Editing a minibinder against a collagenase NC10/endostatin domain-containing protein

The target is a collagenase NC10/endostatin domain-containing protein from Acanthomorphata, or possibly one domain of it.

Target sequence: LSQGPKGDSVLGPAGLPGVPGPPGAPGFGRPGPVGPPGPPGPPGPPLDSSPLKLTLVALNQPHSGDMMGLDVADRMCYEQAKAMGLAPNYRAFISSHKQDLVHVVYPGFRETLPVTNLRGDVMFQNWRSIFSGNGGSFSPRIPIYSFDGRDVLLDPFWPKKSIWHGSTSRGLRMVDKHCETWRADDLSVTGQSSSLTSGLLLGQQTRSCSNEYIVLCIETHKNL

Starting binder sequence: GADAVYREIGRLFELMFVQYMKLQAAVARGDRRAARKALRAFRKLLKRLRRYVKKYRKYAGQSPYKAAKWRDADRKLRKVERLFRRLEREVRRL

Co-folded model of the target and the binder:
């Protein structure tokens, strides 16, 4: 079965979705009060239209270093986007032993599209700017939302306000700091992470893979 | 409440990681005294961790979410208990 996030899509990217009121997350989420759904954003034009942005969104649960590997992390991004009615071409914002984070987005979109949160607030002028070596600095006043609409910086469902990324400040893979290919949560195994409260996506904190951190996903529009 | 106990479990894992790194650095340089100090600190934190995982178990019946969090914490506690026994052997051989 080849229904992963890299499957062919004939539909053009959707326009900015209206953020629905958060649904209760299944299983591991603390349900918030159900708000009424926000109005859906209009559908995007057909496939032949150009994308307008790359959206950065958090997975709906925190994860240890054991994500069951990069393919499963990517699949979680795909499935959670699909569940919210988004175009599902999202991939995990991590490097692995086989993949540099900086190269996850199609080359034609790396310099031309802003990176936004789910509500359209601009976090970076473009993808490449995240990896300039300054740690991926962004305004910490801009919220980062999970697919189900929760602000991960405020919601106690994520008690630790760090992300896993496994990358140098330039978005390149590291030899050892990827939680054994994102398959280990042992105290003694390490991954590279960043504190979001410091306003950096690519801060350089080596931490135990036992930590349950935020995992981000990036909209790619096209698969490589 | 349940959230505060779970936060303390996470904090204890972080503190234990700090002692693990100090211990490994001490072993690498042959510093027996520093290695023993880090091992004792790790042991104290592990004792507290056992207590807090037991506390959190009391909330596990409240939801499938909390049950899963307790099972995960308990599994990680078992791994850390095995790690501690390995660290004891490393320090003894030093």
């Amino acid at each position: 079965l080849s229904q992963g996030p890299k499957g062919d899509s004939v539909l053009g990217p959707a326009g900015l979705p209206g953020v629905p009121g958060p649904p209760g997350a299944p299983g591991f989420g603390r349900p918030g009060p159900v708000g009424p759904p926000g109005p859906p954003g209009p559908p995007g034009p057909p496939l032949d239209s150009s994308p307008l942005k790359l959206t950065l969104v958090a997975l709906n649960q925190p994860h240890s270093g054991d994500m069951m590997g990069l393919d499963v992390a990517d699949r979680m991004c795909y499935e959670q986007a699909k569940a919210m009615g988004l175009a599902p071409n999202y991939r995990a914002f991590i490097s692995s032993h086989k993949q540099d984070l900086v190269h996850v987005v199609y080359p034609g979109f790396r310099e031309t599209l802003p990176v936004t949160n789910l509500r359209g607030d601009v976090m970076f002028q473009n993808w490449r700017s995240i990896f300039s070596g300054n740690g991926g600095s962004f305004s910490p006043r801009i919220p980062i939302y999970s697919f189900d609409g929760r602000d991960v910086l405020l919601d106690p469902f994520w008690p630790k306000k760090s992300i896993w990324h496994g990358s140098t400040s330039r978005g390149l893979r590291m030899v050892d700091k990827h939680c054994e290919t994102w398959r280990a949560d042992d105290l003694s195994v390490t991954g590279q992470s960043s504190s979001l409260t410091s306003g950096l996506l690519l801060g350089q904190q080596t931490r135990s893979c036992s930590n349950e951190y935020i995992v981000l996903c990036i909209e790619t529009h096209k698969n490589l | 409440g349940a959230d505060a106990v779970y936060r303390e479990i996470g904090r204890l894992f972080e503190l234990m990681f700090v002692q693990y790194m100090k211990l490994q650095a001490a072993v690498a340089r042959g510093d027996r005294r520093a290695a023993r100090k880090a091992l004792r600190a790790f042991r104290k934190l592990l004792k507290r961790l056992r207590r807090y995982v037991k506390k959190y178990r009391k909330y596990a019946g409240q939801s499938p979410y909390k049950a899963a969090k307790w099972r995960d914490a308990d599994r990680k506690l078992r791994k850390v208990e095995r790690l501690f026994r390995r660290l004891e052997r490393e320090v003894r051989r030093l």

All structures and effects on binding described here are computed predictions, presumably reasonable guesses but not measurements.

1. One edit is made to the starting binder: G10Q. The predicted outcome for binding is an improvement. Gly10, in the binder's first helix, forms a backbone hydrogen bond with target Lys160, whereas Gln10 rests against that lysine. Glutamine probably helps by supplying a side chain where there was none, and it also favors a helix more than glycine does. G10Q is carried forward.

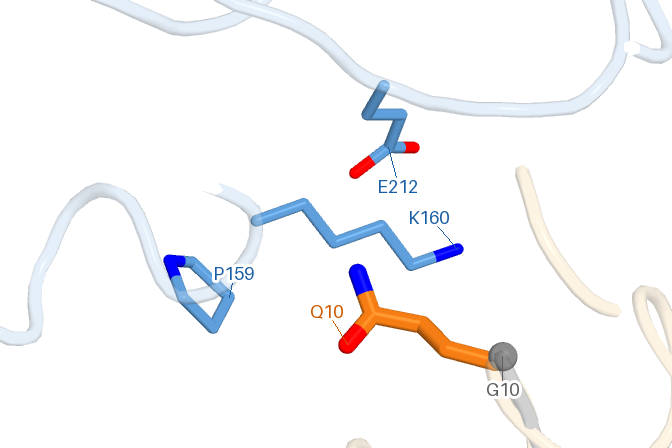
G10Q, with the old residue in gray, the new side chain in orange, and target Pro159, Lys160 and Glu212 in blue. Each close-up shows one of several predicted models, with close polar atoms joined by dashes; some don't hold up in repeat predictions, and the text doesn't count them.

2. What Y65A and L83N do to predicted binding is weaken it greatly relative to the best design so far. In the binder's third helix, Tyr65 lies against target Phe157 and Leu83 against target Leu187. Alanine removes the ring, and asparagine puts a polar amide beside a hydrophobic side chain. Either could be costly, but the candidate cannot be placed reliably on the target, so its contacts are unknown. Both edits are dropped.

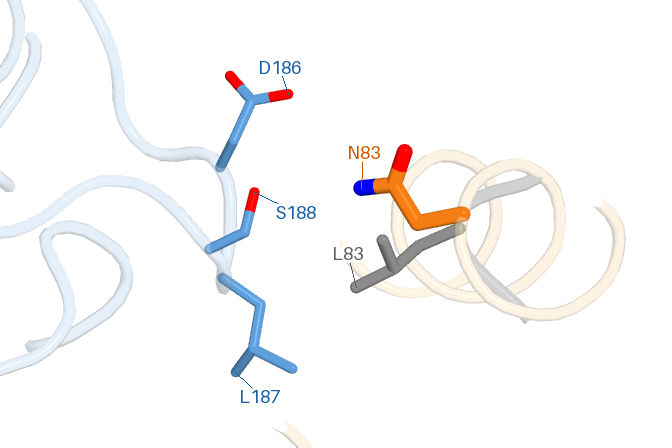
L83N laid onto the earlier design's pose, with target Asp186, Leu187 and Ser188.

3. The likely effect of Y20F with K79Y is that binding gets much weaker. Before the edits, binder Tyr20 touches target Ser188, and binder Lys79 forms salt bridges with target Asp185 and Asp186. Afterward, no dependable binding arrangement emerges. Losing a positive charge beside this acidic loop is a plausible cause, though the missing hydroxyl at position 20 may also matter. Neither edit is kept.

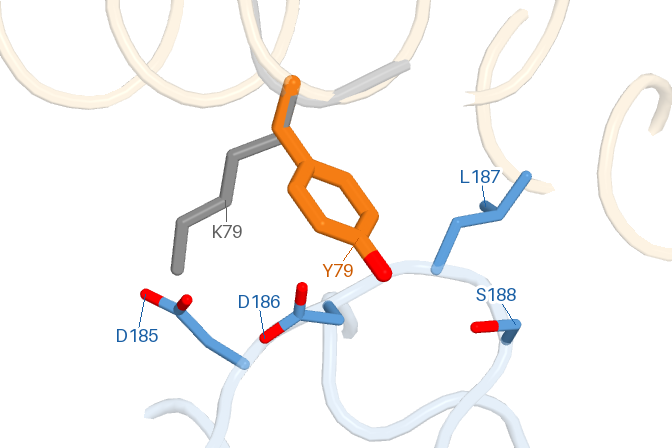
K79Y laid onto the earlier design's pose, with target Asp185, Asp186, Leu187 and Ser188.

4. The binder's third helix receives A68E and L83I. The predicted outcome for binding is a steep decline. Ala68 has no stable partner, Leu83 meets target Leu187, and the edited binder's placement is uncertain. Isoleucine stays hydrophobic but branches nearer the backbone, which may spoil the fit, while glutamate adds negative charge to a helix facing acidic residues. The pair is discarded.

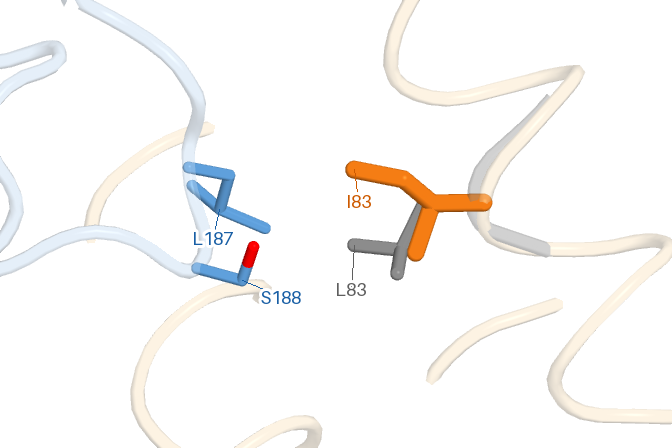
L83I overlaid on the earlier design's pose, with target Leu187 and Ser188.

5. What Y20K and R75A are expected to do to binding is weaken it sharply. They remove the binder's ring beside target Ser188 and its Arg75 salt bridge to target Asp185. The prediction no longer settles on a convincing complex, and the two losses cannot be weighed separately. The best design so far stands.

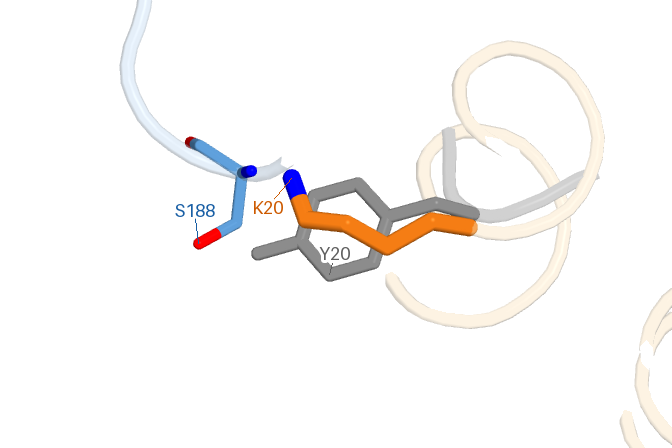
Y20K overlaid on the earlier design's pose, with target Ser188.

6. The likely effect of D72Y with R75K is that binding gets weaker. Binder Asp72 sits near the like charges of target Asp185 and Glu212. Tyr72 instead hydrogen-bonds to target Ser64 and Asp185 and leans on Glu212, which looks favorable. However, binder Lys75 only grazes Asp185, where arginine makes a salt bridge, and binder Lys76 loses its packing against that aspartate. These losses may outweigh the new bonds, or the bulky tyrosine may disturb its neighbors. The edits are left behind.

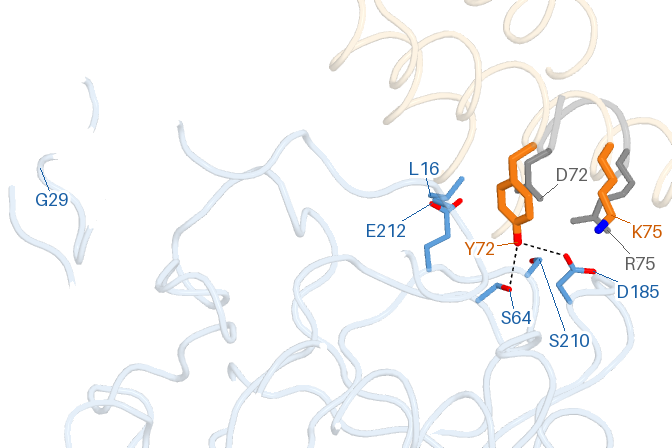
D72Y and R75K, with target residues including Ser64, Asp185, Ser210 and Glu212.

7. Two edits are made to the binder: Y20K and P64F. The computed outcome for binding is a large decline. Tyr20 contacts target Ser188, while Pro64, at the start of the third helix, has no consistent target contact. The candidate finds no trustworthy position. Sharing Y20K with candidate 5 casts suspicion on that edit, although replacing proline could also alter how the helix begins. Neither is adopted.

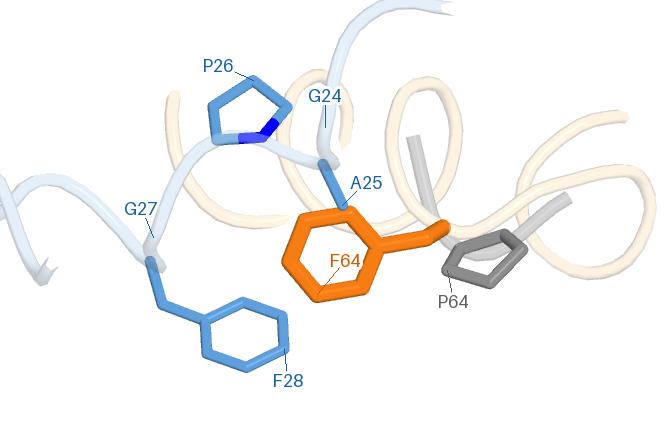
P64F laid onto the earlier design's pose, with target Gly24 through Phe28.

8. What F13L does to modelled binding is leave it about as is. In the binder's first helix, phenylalanine and leucine both nestle against target Leu187, suggesting that this contact does not need an aromatic ring. Elsewhere, binder Lys69 comes near the like charge of target Arg30. The best design so far keeps Phe13.

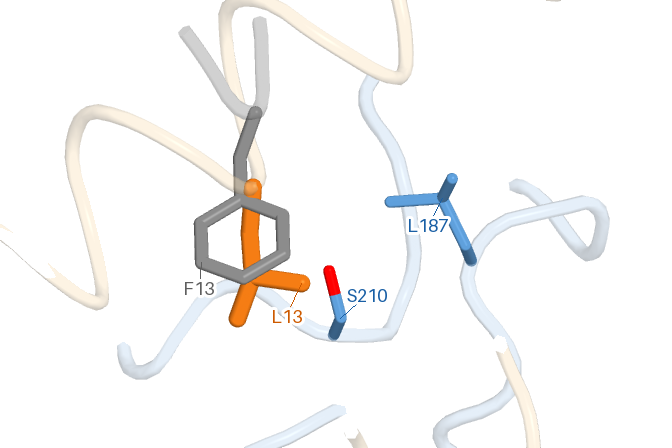
F13L, with target Leu187 and Ser210.

9. The likely effect of F17L with Y65V is that binding gets far weaker. Binder Phe17 spans target Leu187, Thr190 and Ser208, and binder Tyr65 meets target Phe157. Smaller aliphatic side chains may be unable to cover what these rings cover, though the new complex is too uncertain to show it. Both edits are set aside.

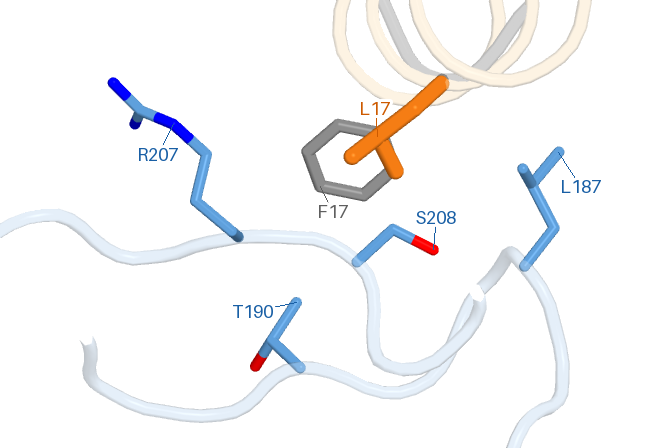
F17L overlaid on the earlier design's pose, with target Leu187, Thr190, Arg207 and Ser208.

10. A single edit is made in the loop before the binder's third helix: S63T. The predicted outcome for binding is essentially no change. Neither serine nor threonine holds a steady contact with the target here, so the extra methyl group appears to have little to act on. Ser63 stays.

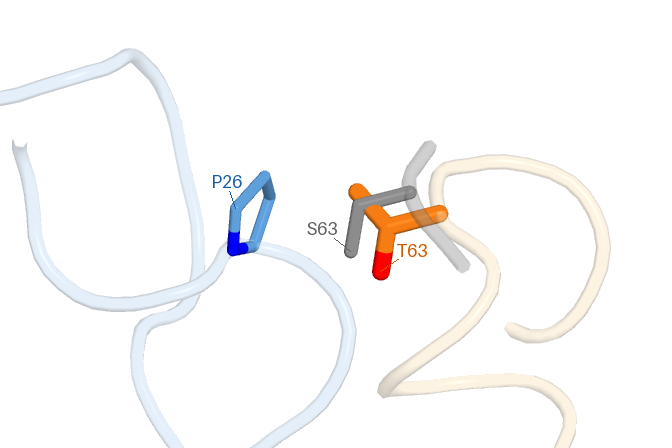
S63T, with target Pro26.

11. What R48Q and D72S do to predicted binding is strengthen it. Position 48, in the binder's second helix, has no lasting target contact before or after. Ser72 removes the negative charge near target Asp185 and Glu212 and only brushes the latter. The binder shifts, and its Lys76 gains packing against target Ser210. Relief of repulsion is a reasonable inference, though R48Q may contribute. Candidate 6 also removes this charge, but with a bulky replacement and the loss of Arg75. R48Q and D72S join G10Q in the best design so far.

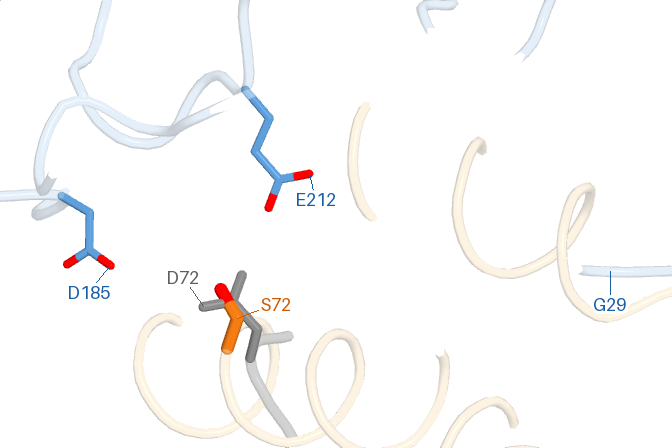
D72S, with target Gly29, Asp185 and Glu212.

12. The likely effect of F17I with V80S is that binding gets much weaker. Binder Phe17 and Val80 approach target Leu187 from the first and third helices, with Phe17 also reaching target Thr190 and Ser208. Removing the ring and making position 80 polar probably erodes this hydrophobic enclosure, although no reliable arrangement is predicted. The edits are not retained.

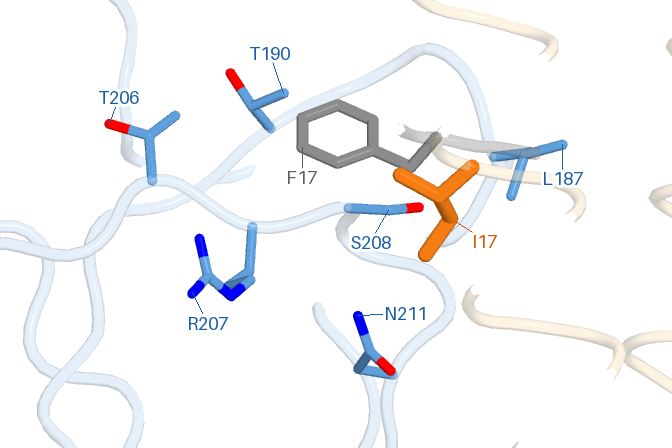
F17I, with target residues including Leu187, Thr190 and Ser208.

13. The binder's first helix receives F13H and F17Q. The expected outcome for binding is a severe decline. Both phenylalanines press against target Leu187, and with their replacements the binder's position becomes unclear. Histidine and glutamine carry polar groups that are costly to bury against a leucine, which offers its neighbors no side-chain hydrogen bonds. That may explain the result, and the candidate is dropped.

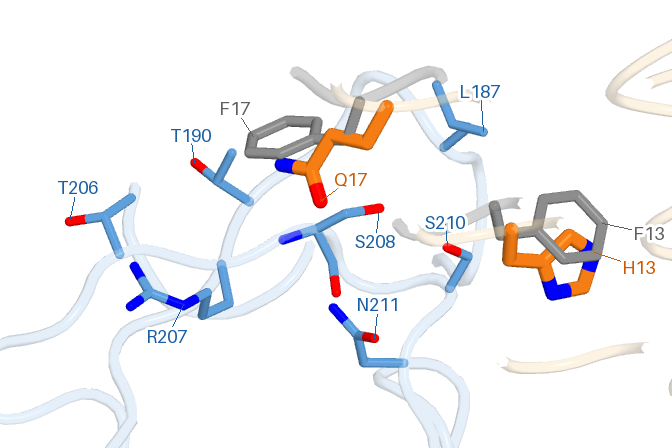
F13H and F17Q, with target residues including Leu187, Thr190, Ser208 and Ser210.

14. What R7N and F13L do to computed binding is strengthen it. In the binder's first helix, Arg7 hardly reaches target Pro159, whereas the shorter Asn7 settles against it. Leu13 preserves the contact with target Leu187, and binder Gln10 gains packing against target Glu212. Because F13L alone is neutral in candidate 8, R7N is the likelier contributor, but that comparison predates R48Q and D72S, and the edits may cooperate. Both are carried forward.

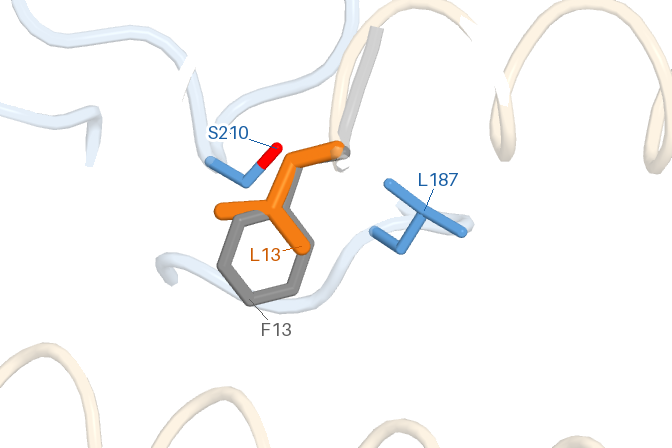
F13L, with target Leu187 and Ser210.

15. The likely effect of M16A with V80I is that binding gets weaker. Binder position 16 only skims target Leu187 as either methionine or alanine, and Ile80 sits against that leucine as Val80 does. Farther away, binder Gln10 loses its packing with target Glu212. The contacts at the edited positions do not explain the decline. The best design so far is unchanged.

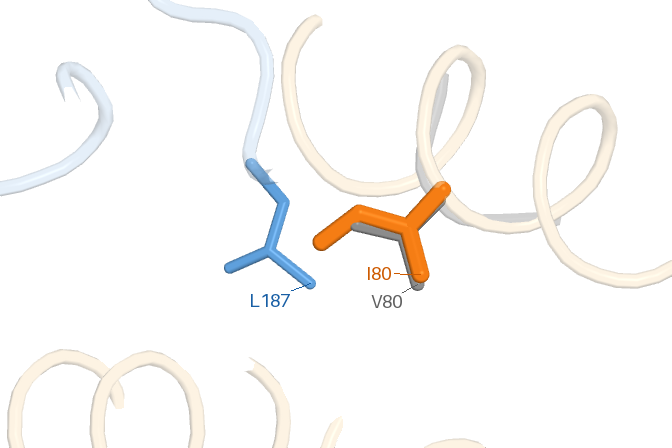
V80I, with target Leu187.

16. Two edits are made to the binder: L13Q and F17M. The predicted outcome for binding is a large decline. Leu13 contacts target Leu187, and Phe17 covers target Leu187, Thr190 and Ser208, but the candidate has no well-defined placement. Glutamine brings polarity into a hydrophobic cluster and flexible methionine lacks a flat ring, so either may loosen the packing. Neither is kept.

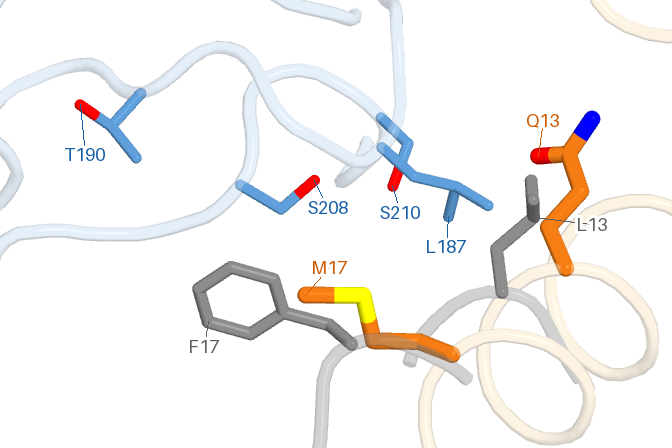
L13Q and F17M, with target Leu187, Thr190, Ser208 and Ser210.

The best design overall is candidate 14, which carries R7N, G10Q, F13L, R48Q and D72S. It is predicted to bind far better than the starting design, and its interface is modelled with confidence.

Final binder sequence: GADAVYNEIQRLLELMFVQYMKLQAAVARGDRRAARKALRAFRKLLKQLRRYVKKYRKYAGQSPYKAAKWRSADRKLRKVERLFRRLEREVRRL

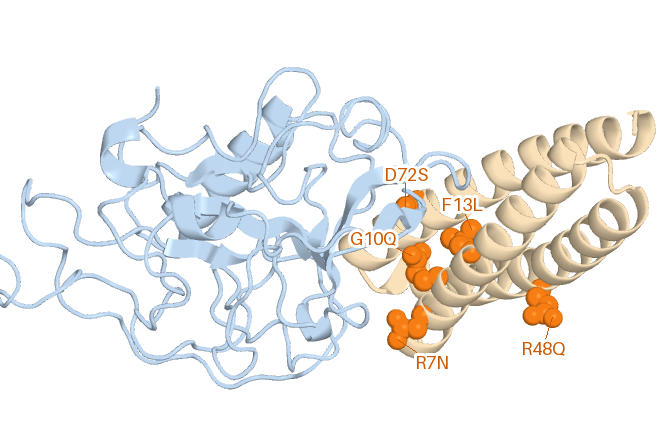
The whole final complex, with the target in pale blue, the binder in pale orange, and side chains that differ from the start as orange spheres.

Against this target, the predictions favor a hydrophobic enclosure for target Leu187, built from binder Leu13, Phe17, Phe42, Val80 and Leu83. Position 13 accepts leucine or phenylalanine. The favored designs keep aromatic rings at Phe17, which extends to target Thr190 and Ser208, at Tyr20 beside target Ser188, and at Tyr65, which in the final complex meets target Phe28, Gly29, Arg30 and Phe157.

They also favor positive charge facing the target's acidic loops. Binder Arg75 pairs with target Asp185, Lys79 with Asp185 and Asp186, and Lys76 with Glu212, while nearby binder position 72 appears best small and neutral. On the first helix, binder Glu14 pairs with target Lys160, binder Tyr6 hydrogen-bonds to target Glu212, and the neutral amides Asn7 and Gln10 fit against target Pro159 and Glu212, respectively.

The predictions argue against polar side chains around target Leu187, an acidic residue at binder position 72, and the loss of the binder's aromatic contacts or salt bridges. Even conservative edits such as Y20F, R75K, V80I and L83I appear in candidates predicted to bind less well. These cautions all come from paired edits, so they describe patterns to avoid more firmly than they assign blame to any single edit.